Researcher: How does a binder grip a surface where charged side chains, which like to stay in water, lie right beside hydrophobic ones? That is the problem at this site on a secoisolariciresinol dehydrogenase-like protein from Pentapetalae, and the binder is a nanobody.

The target, possibly a single domain, is: MAATAQVLTSITRRLEGKVALITGAASGIEECTAKLFSQNGAKVVIADVQDELGLSVVEAIGPINSTYVHYDVTNEDDVKNAVDKTISI

The starting nanobody is: QVQLVESGGGSVQAGGSLRLSCAASGNTVSNYVIGWFRQAPGKEREGVAALYPGRGKTYYADSVKGRFTVSLDNAKNTVYLQMNSLKPEDTALYYCAAIDESKSDFGIWDDDFDYWGQGTQVTVSA

Folding the sequences together gives this model.
């Protein structure tokens, strides 16, 4: 439940020093996941095809702990770029 | 092309203040997104603050919000990081970095930045 997930996020910063690639993160559950991970110390890569919405998620989290990449799962170059951005950290 | 030189580092006791300077030459600093980064011994380099002059916005890491402030002096072509209420965990080598605003992904992770200063050491004793 939401309260149980909060134990992992708001108290301990258990994701400090981690980098997460979150696909579909411009909206829905994945946007919430991105915000939750950031609240726990993670840096998050917001990967989506919805550029405007994805950039708004970065604005909400802040550009220090997040960045956006255009990501179409059917485009091999987009997949490689998203992975490269994530592991270059 | 822009060249960046940091200064203003030093040793202070916890609770003290320092102001770091990032002097730019070769181009106008307001044409760039300016990031402040720091690296403590044994840790990865992390973003601390960002200035987006074109957007008129500043951003801060959660660990420094309310304590650090970024500002720009166009006449001196210099960006400042005012650091107040310093803590021992703020001890690090501090860098300024720049990227052309037109090339920015909006994120300020250090692999996105083209131009870097040499760094200035900040040491905060308990």
């Amino acid at each position: 439940m939401a309260a149980t997930a909060q134990v992992l996020t708001s108290i301990t910063r258990r994701l400090e020093g981690k980098v997460a690639l979150i696909t579909g993160a411009a909206s829905g559950i994945e946007e919430c996941t991105a915000k939750l991970f950031s609240q726990n110390g993670a840096k998050v890569v917001i990967a989506d095809v919805q550029d405007e919405l994805g950039l708004s998620v970065v604005e909400a989290i802040g550009p220090i702990n997040s960045t956006y990449v255009h990501y179409d799962v059917t485009n091999e170059d987009d997949v490689k770029n998203a992975v490269d951005k994530t592991i270059s950290i | 092309q822009v060249q960046l030189v940091e200064s203003g580092g030093g040793s202070v006791q916890a609770g003290g203040s320092l102001r770091l300077s990032c002097a730019a030459s070769g181009n106008t600093v307001s044409n760039y997104v300016i990031g402040w980064f720091r690296q403590a011994p044994g840790k990865e380099r992390e973003g601390v603050a960002a200035l987006y002059p074109g957007r008129g916005k500043t951003y801060y890491a959660d660990s420094v919000k309310g304590r650090f402030t970024v500002s720009l002096d166009n006449a001196k072509n210099t960006v400042y990081l005012q650091m107040n209420s310093l803590k021992p965990e703020d001890t690090a080598l501090y860098y300024c970095a720049a990227i052309d605003e037109s090339k920015s992904d909006f994120g300020i992770w250090d692999d996105d930045f083209d131009y870097w200063g040499q760094g200035t050491q900040v040491t905060v004793s308990a």

Modeller: Every structure and binding outcome here is computed, and none is measured. Numbering runs sequentially along each chain, without an antibody scheme. The site spans the target's helical L55, V58, E59, K85 and S88, a loop around P63 and I64, and strand residues including K43, T67 and Y68. The nanobody meets it mainly through CDR3, with help from CDR2. Each mutant is compared with the current lead, initially the starting sequence.

Researcher: What about Y52I and K57L in CDR2, with F106Y and G107W in CDR3?

Modeller: The combination is predicted to impair binding, and the start remains the lead. Binder Y52 rests on target P63, K57 pairs with target E59, and F106 covers target L55, V58 and E59. Leucine cannot keep that salt bridge, and tryptophan may crowd glycine's place, but the mutant has no reliable pose to confirm either idea.

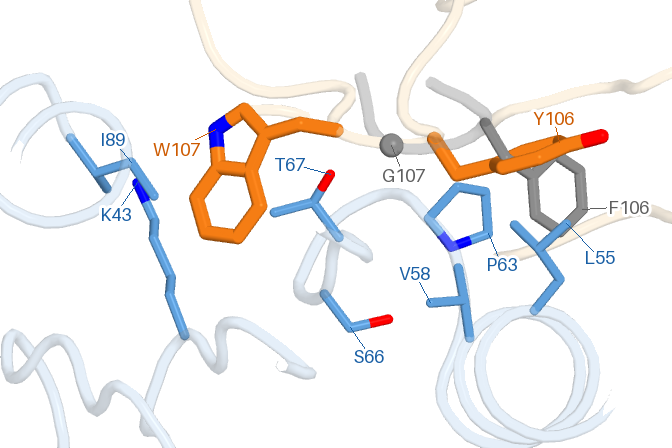
Binder G107W and F106Y near target L55, V58, P63 and T67, with old side chains gray, new ones orange and target residues blue. The close-ups each come from a single predicted structure, whose polar contacts are dashed; the description keeps to bonds found in a majority of the models.

Researcher: And Y59L in CDR2, with G107E, I108Y and D112E in CDR3?

Modeller: Computed binding goes down, so these are dropped. In the lead, binder Y59 hydrogen-bonds to target E59, I108 lies against target P63 and I64, and D112 pairs with target K85. Leucine lacks tyrosine's hydroxyl, but the mutant's placement is too uncertain to blame any one substitution.

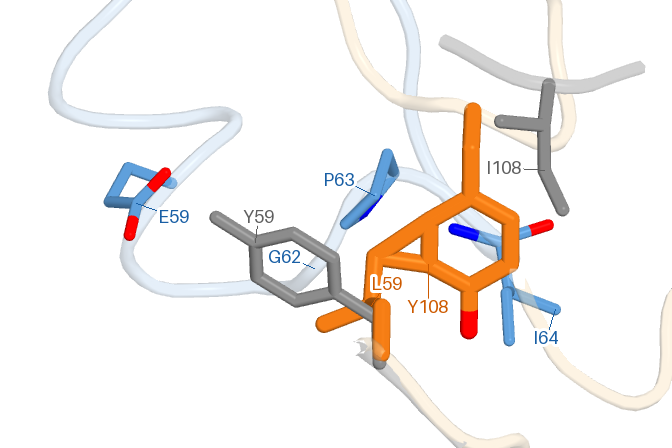
Binder I108Y and Y59L, laid onto the earlier design's pose, near target E59, P63 and I64.

Researcher: What happens with F106V, G107E, I108D and D112Y?

Modeller: This mutant is less likely to bind, by the model, and the lead stays. It puts acids beside the target's nonpolar P63, shrinks binder F106 and removes D112's charge pairing with target K85. Any of these might cost something, and no dependable pose emerges to separate them.

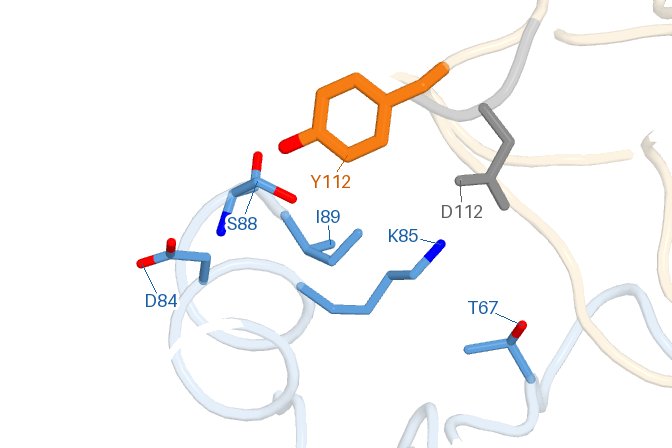
Binder D112Y, laid onto the earlier design's pose, near target T67, K85, S88 and I89.

Researcher: What does D105G do alone in CDR3?

Modeller: Predicted binding is greatly improved, and this becomes the current lead. The aspartate's salt bridge to target K85 gives way to hydrogen bonds from the glycine backbone to target T67 and the backbone of Y68. Binder D111 now engages K85, and D112 gains a hydrogen bond to T67. Glycine's small size and flexibility probably let the loop settle against the target strand.

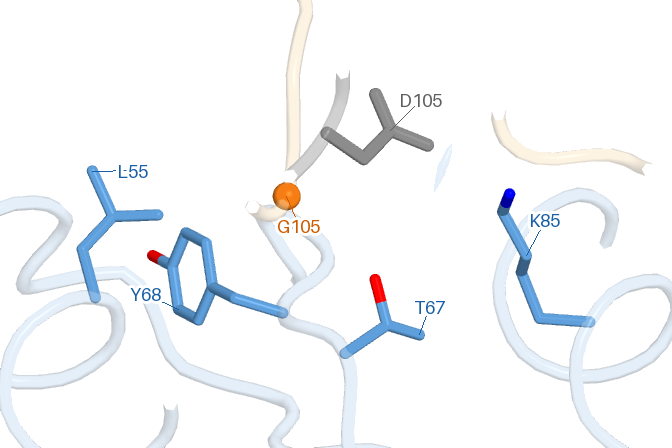
Binder D105G near target T67, Y68 and K85.

Researcher: What if Y59H, F106L, W109F and D112L go in together?

Modeller: The set is computed to be highly favorable, and all are carried forward. Binder H59 still touches target P63, and L106 still covers target L55, V58 and E59. F109 gives up tryptophan's contacts with target V44 and V45 and its hydrogen bond to the I64 backbone, lying instead against K43, I64 through T67, and I89. L112 trades polar bonds for packing with target T67, K85 and I89, while binder D111 loses its bonds to K85 and S88. A better nonpolar fit may outweigh those losses, though no substitution can be credited alone.

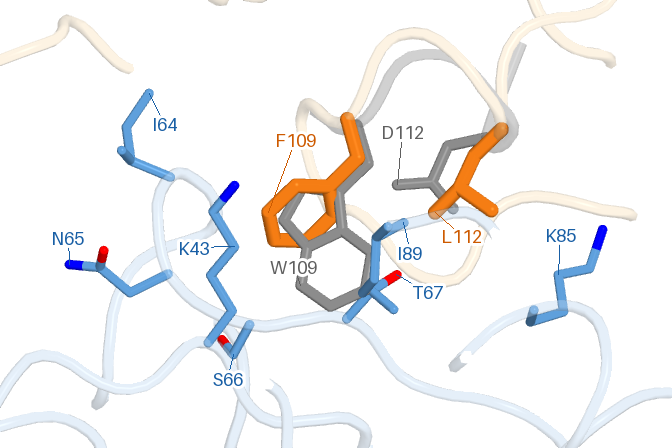
Binder W109F and D112L near target K43, I64, T67, K85 and I89.

Researcher: How does D111S fare?

Modeller: It is predicted to improve binding and joins the current lead. The binder's aspartate merely rests against target S88, whereas serine also hydrogen-bonds to that residue's side chain and backbone. The gain could come from those bonds or from removing a charge that has lost its partner.

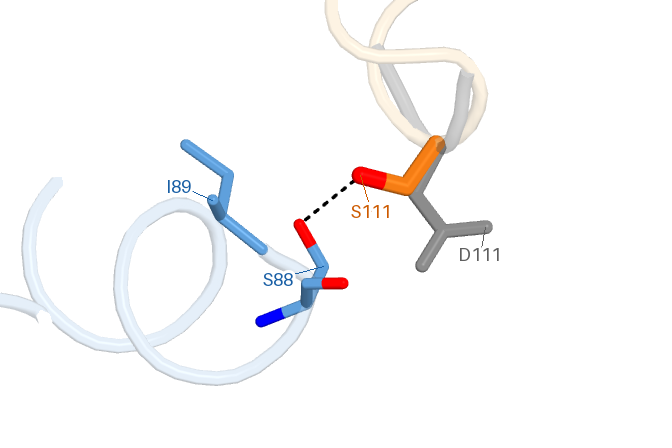
Binder D111S beside target S88 and I89.

Researcher: What about F109L?

Modeller: Predicted binding is reduced, so phenylalanine stays. Leucine keeps target K43 and I89 but loses the stretch from I64 to T67. It is hydrophobic too, yet apparently lacks the breadth of a flat ring.

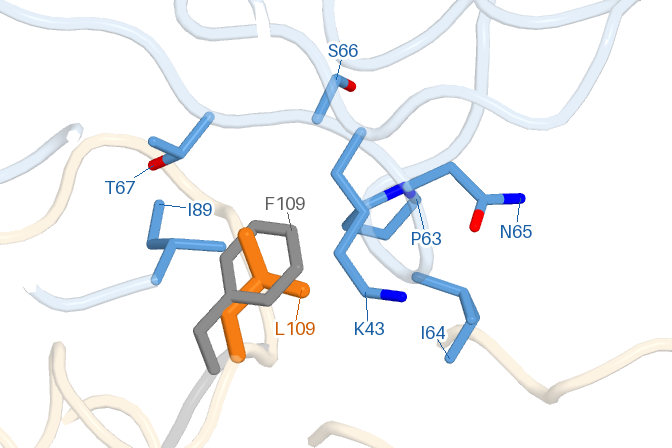
Binder F109L near target K43, I64 through T67, and I89.

Researcher: And I108M?

Modeller: Predicted binding is essentially unchanged, and the lead keeps isoleucine. Methionine makes the same backbone hydrogen bond to target P63 and the same contacts with P63 and I64. This spot seems to accept either nonpolar shape.

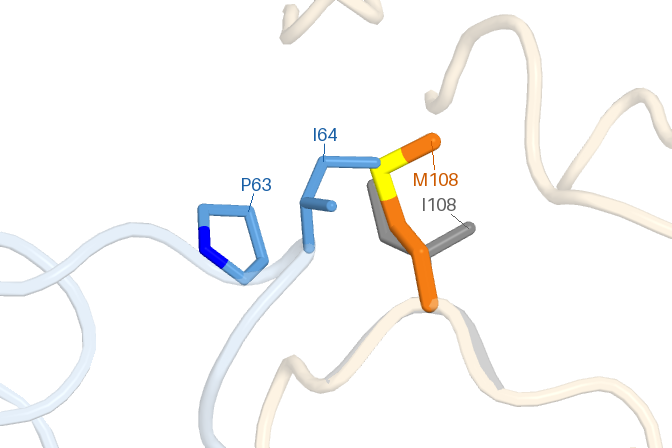
Binder I108M beside target P63 and I64.

Researcher: What does F109I give?

Modeller: Computed binding goes down, and the substitution is left out. Like leucine, isoleucine touches target K43 and I89 while letting go of I64 through T67. Binder L112 gains contact with I89, which apparently does not make up for the ring.

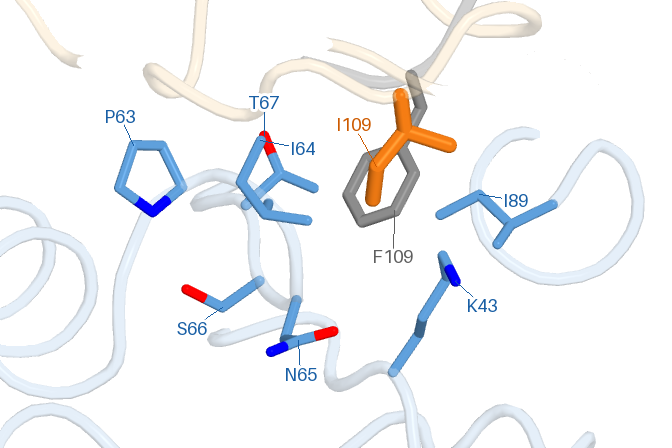
Binder F109I near target K43, I64 through T67, and I89.

Researcher: Suppose H59Y, G105D and L106F restore starting residues, alongside S111G?

Modeller: That mutant is far less likely to bind, by the model, so the lead stands. Binder Y59 hydrogen-bonds to target E59, D105 pairs with K85 again, and F106 adds contacts with P63 and T67. However, the backbone bonds from binder 105 and G107 to the target strand disappear, and G111 hardly reaches target S88. Losing the strand bonds fits the earlier D105G result, though the other substitutions may contribute.

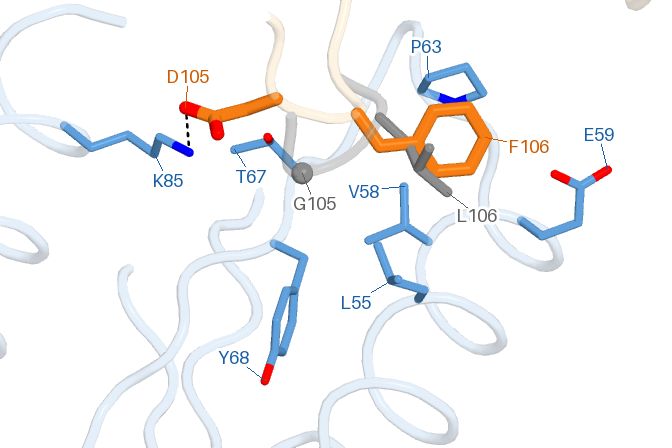
Binder L106F and G105D near target L55, V58, T67, Y68 and K85.

Researcher: What about L106V?

Modeller: It is computed to be strongly unfavorable and is not kept. Leucine reaches L55, V58 and E59 on the target helix, while the shorter valine only grazes P63 and T67. CDR2 contacts shift too: binder R55 loses its salt bridge to target E59, H59 leaves I64, and Y52 meets P63. Reaching that helix probably steadies the wider interface.

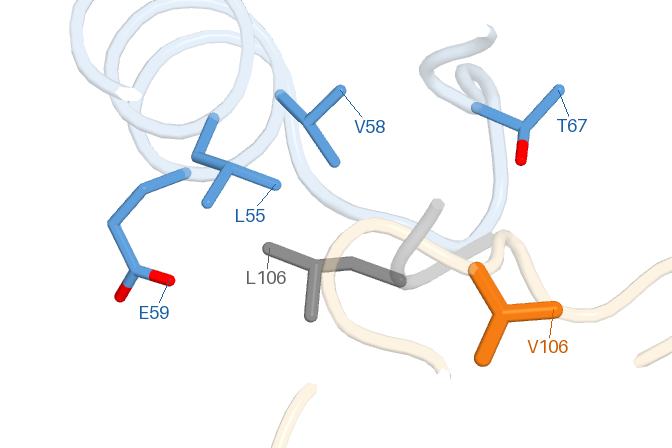
Binder L106V near target L55, V58, E59 and T67.

Researcher: And S111A?

Modeller: Predicted binding stays about level, and serine remains. Alanine still rests on target S88 without serine's hydrogen bonds. That suggests D111S helps mainly by replacing the aspartate with something small and neutral.

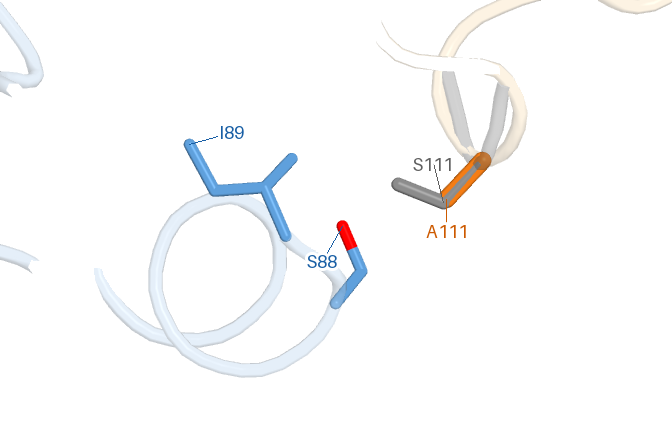
Binder S111A beside target S88 and I89.

Researcher: How about G105Y?

Modeller: Computed binding goes down sharply, so glycine stays. Tyrosine leans on target K85, and the backbone bonds to T67 and Y68 are gone. Binder H59 also loses target I64, and L106 loses target E59. The bulky ring probably keeps the loop from seating against the strand.

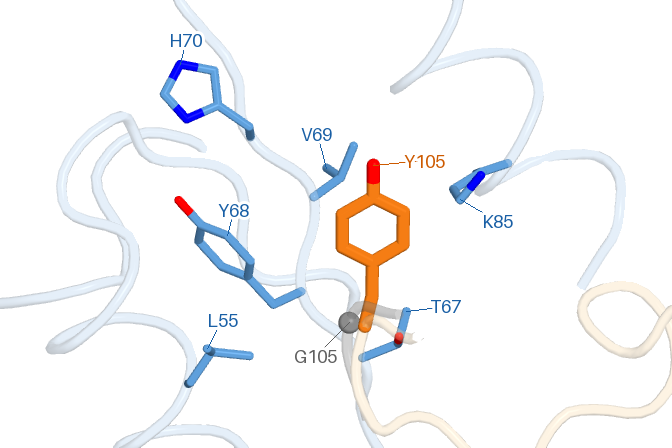
Binder G105Y near target L55, T67, Y68 and K85.

Researcher: What of L106F, I108E, F109L and L112F together?

Modeller: They are predicted to impair binding severely, and none is kept. In the lead, these binder positions cover the target's L55 helix, the P63 loop and the surface around T67. F109L is already unfavorable alone, and I108E puts charge by nonpolar P63 and I64. Without a trustworthy pose, each one's share is unknown.

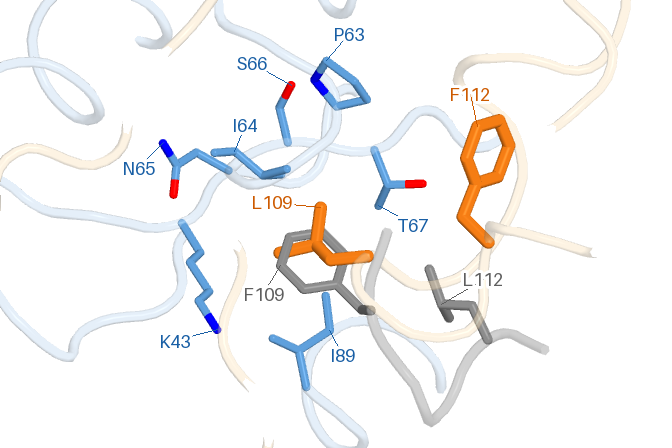
Binder F109L and L112F near target K43, I64, T67 and I89.

Researcher: What does G105P do?

Modeller: Predicted binding is greatly reduced, leaving the lead as it is. Proline keeps the backbone bonds to target T67 and Y68, while binder H59 loses target I64 and Y52 gains P63. These contacts hardly explain so large a drop. Proline's rigid ring may strain a loop shape that glycine adopts easily.

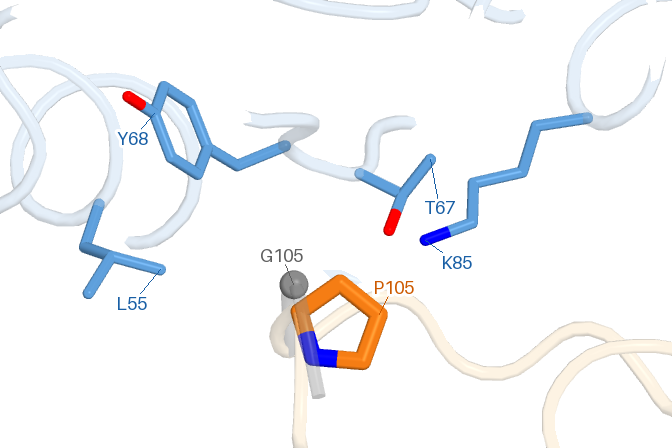
Binder G105P near target L55, T67, Y68 and K85.

Researcher: And F109T?

Modeller: This substitution is computed to be unfavorable, so it is dropped. Of the ring's target partners, threonine keeps only I89, losing K43 and I64 through T67. As with leucine and isoleucine, too little coverage is the likely cause.

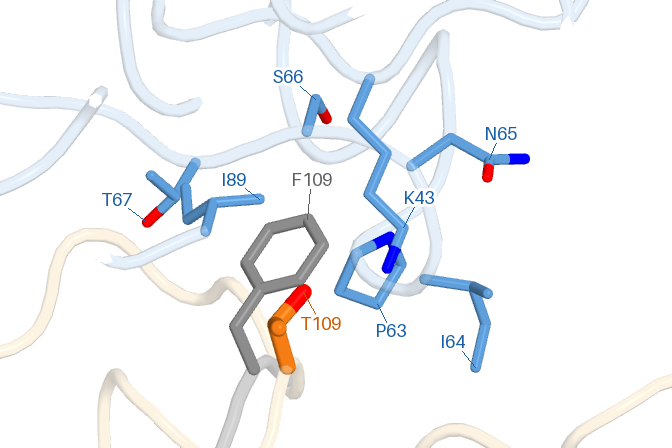
Binder F109T near target K43, I64 through T67, and I89.

Researcher: What happens with L112G?

Modeller: The mutant is much less likely to bind, by the model, and leucine stays. It lies against target T67 and K85, where glycine makes no lasting contact. Binder S111 also loses its bond to the target S88 backbone, although Y52 gains P63. Leucine probably anchors this end of CDR3, since threonine's methyl and lysine's carbon chain both offer nonpolar surface.

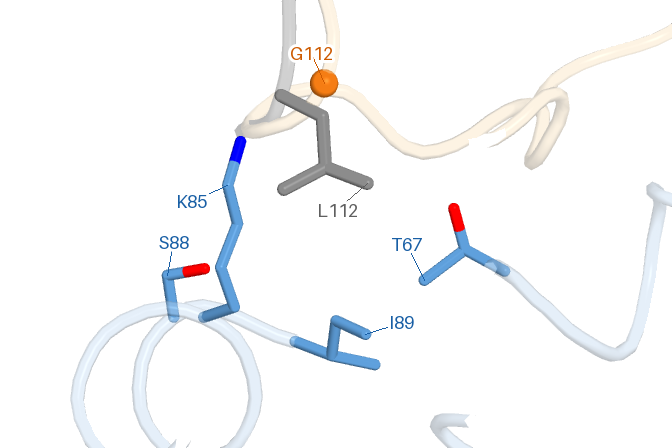
Binder L112G near target T67, K85, S88 and I89.

Researcher: Which design is best overall?

Modeller: The one carrying Y59H, D105G, F106L, W109F, D111S and D112L. Its predicted binding is greatly improved over the start, and the modelled interface is confident.

Its sequence is: QVQLVESGGGSVQAGGSLRLSCAASGNTVSNYVIGWFRQAPGKEREGVAALYPGRGKTHYADSVKGRFTVSLDNAKNTVYLQMNSLKPEDTALYYCAAIDESKSGLGIFDSLFDYWGQGTQVTVSA

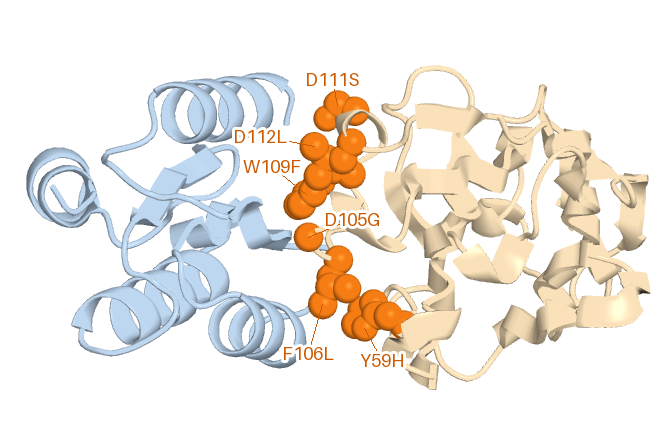
The whole final complex, with the target pale blue, the binder pale orange and side chains that differ from the start as orange spheres.

Researcher: So what does this target want from a binder?

Modeller: The predictions favor a CDR3 that lays its backbone along target T67 and Y68, with glycine at binder 105 and nonpolar side chains nearby. Binder 106 needs leucine's reach to target L55 and V58. Position 108 accepts isoleucine or methionine against target P63 and I64. Position 109 favors a phenylalanine ring spanning target K43, I64 through T67, and I89, and 112 favors leucine against target T67 and K85. At binder 111, small neutral serine or alanine suits target S88.

The best design also has G107 bonded to target T67, binder R55 and K57 paired with target E59, and H59 against the P63 loop, though no mutant isolates their worth. The predictions argue against aspartate, tyrosine or proline at 105, aspartate at 111, and shrinking the side chains at 106, 109 or 112. They also caution against chasing a salt bridge to target K85 at the expense of backbone pairing and close nonpolar fit.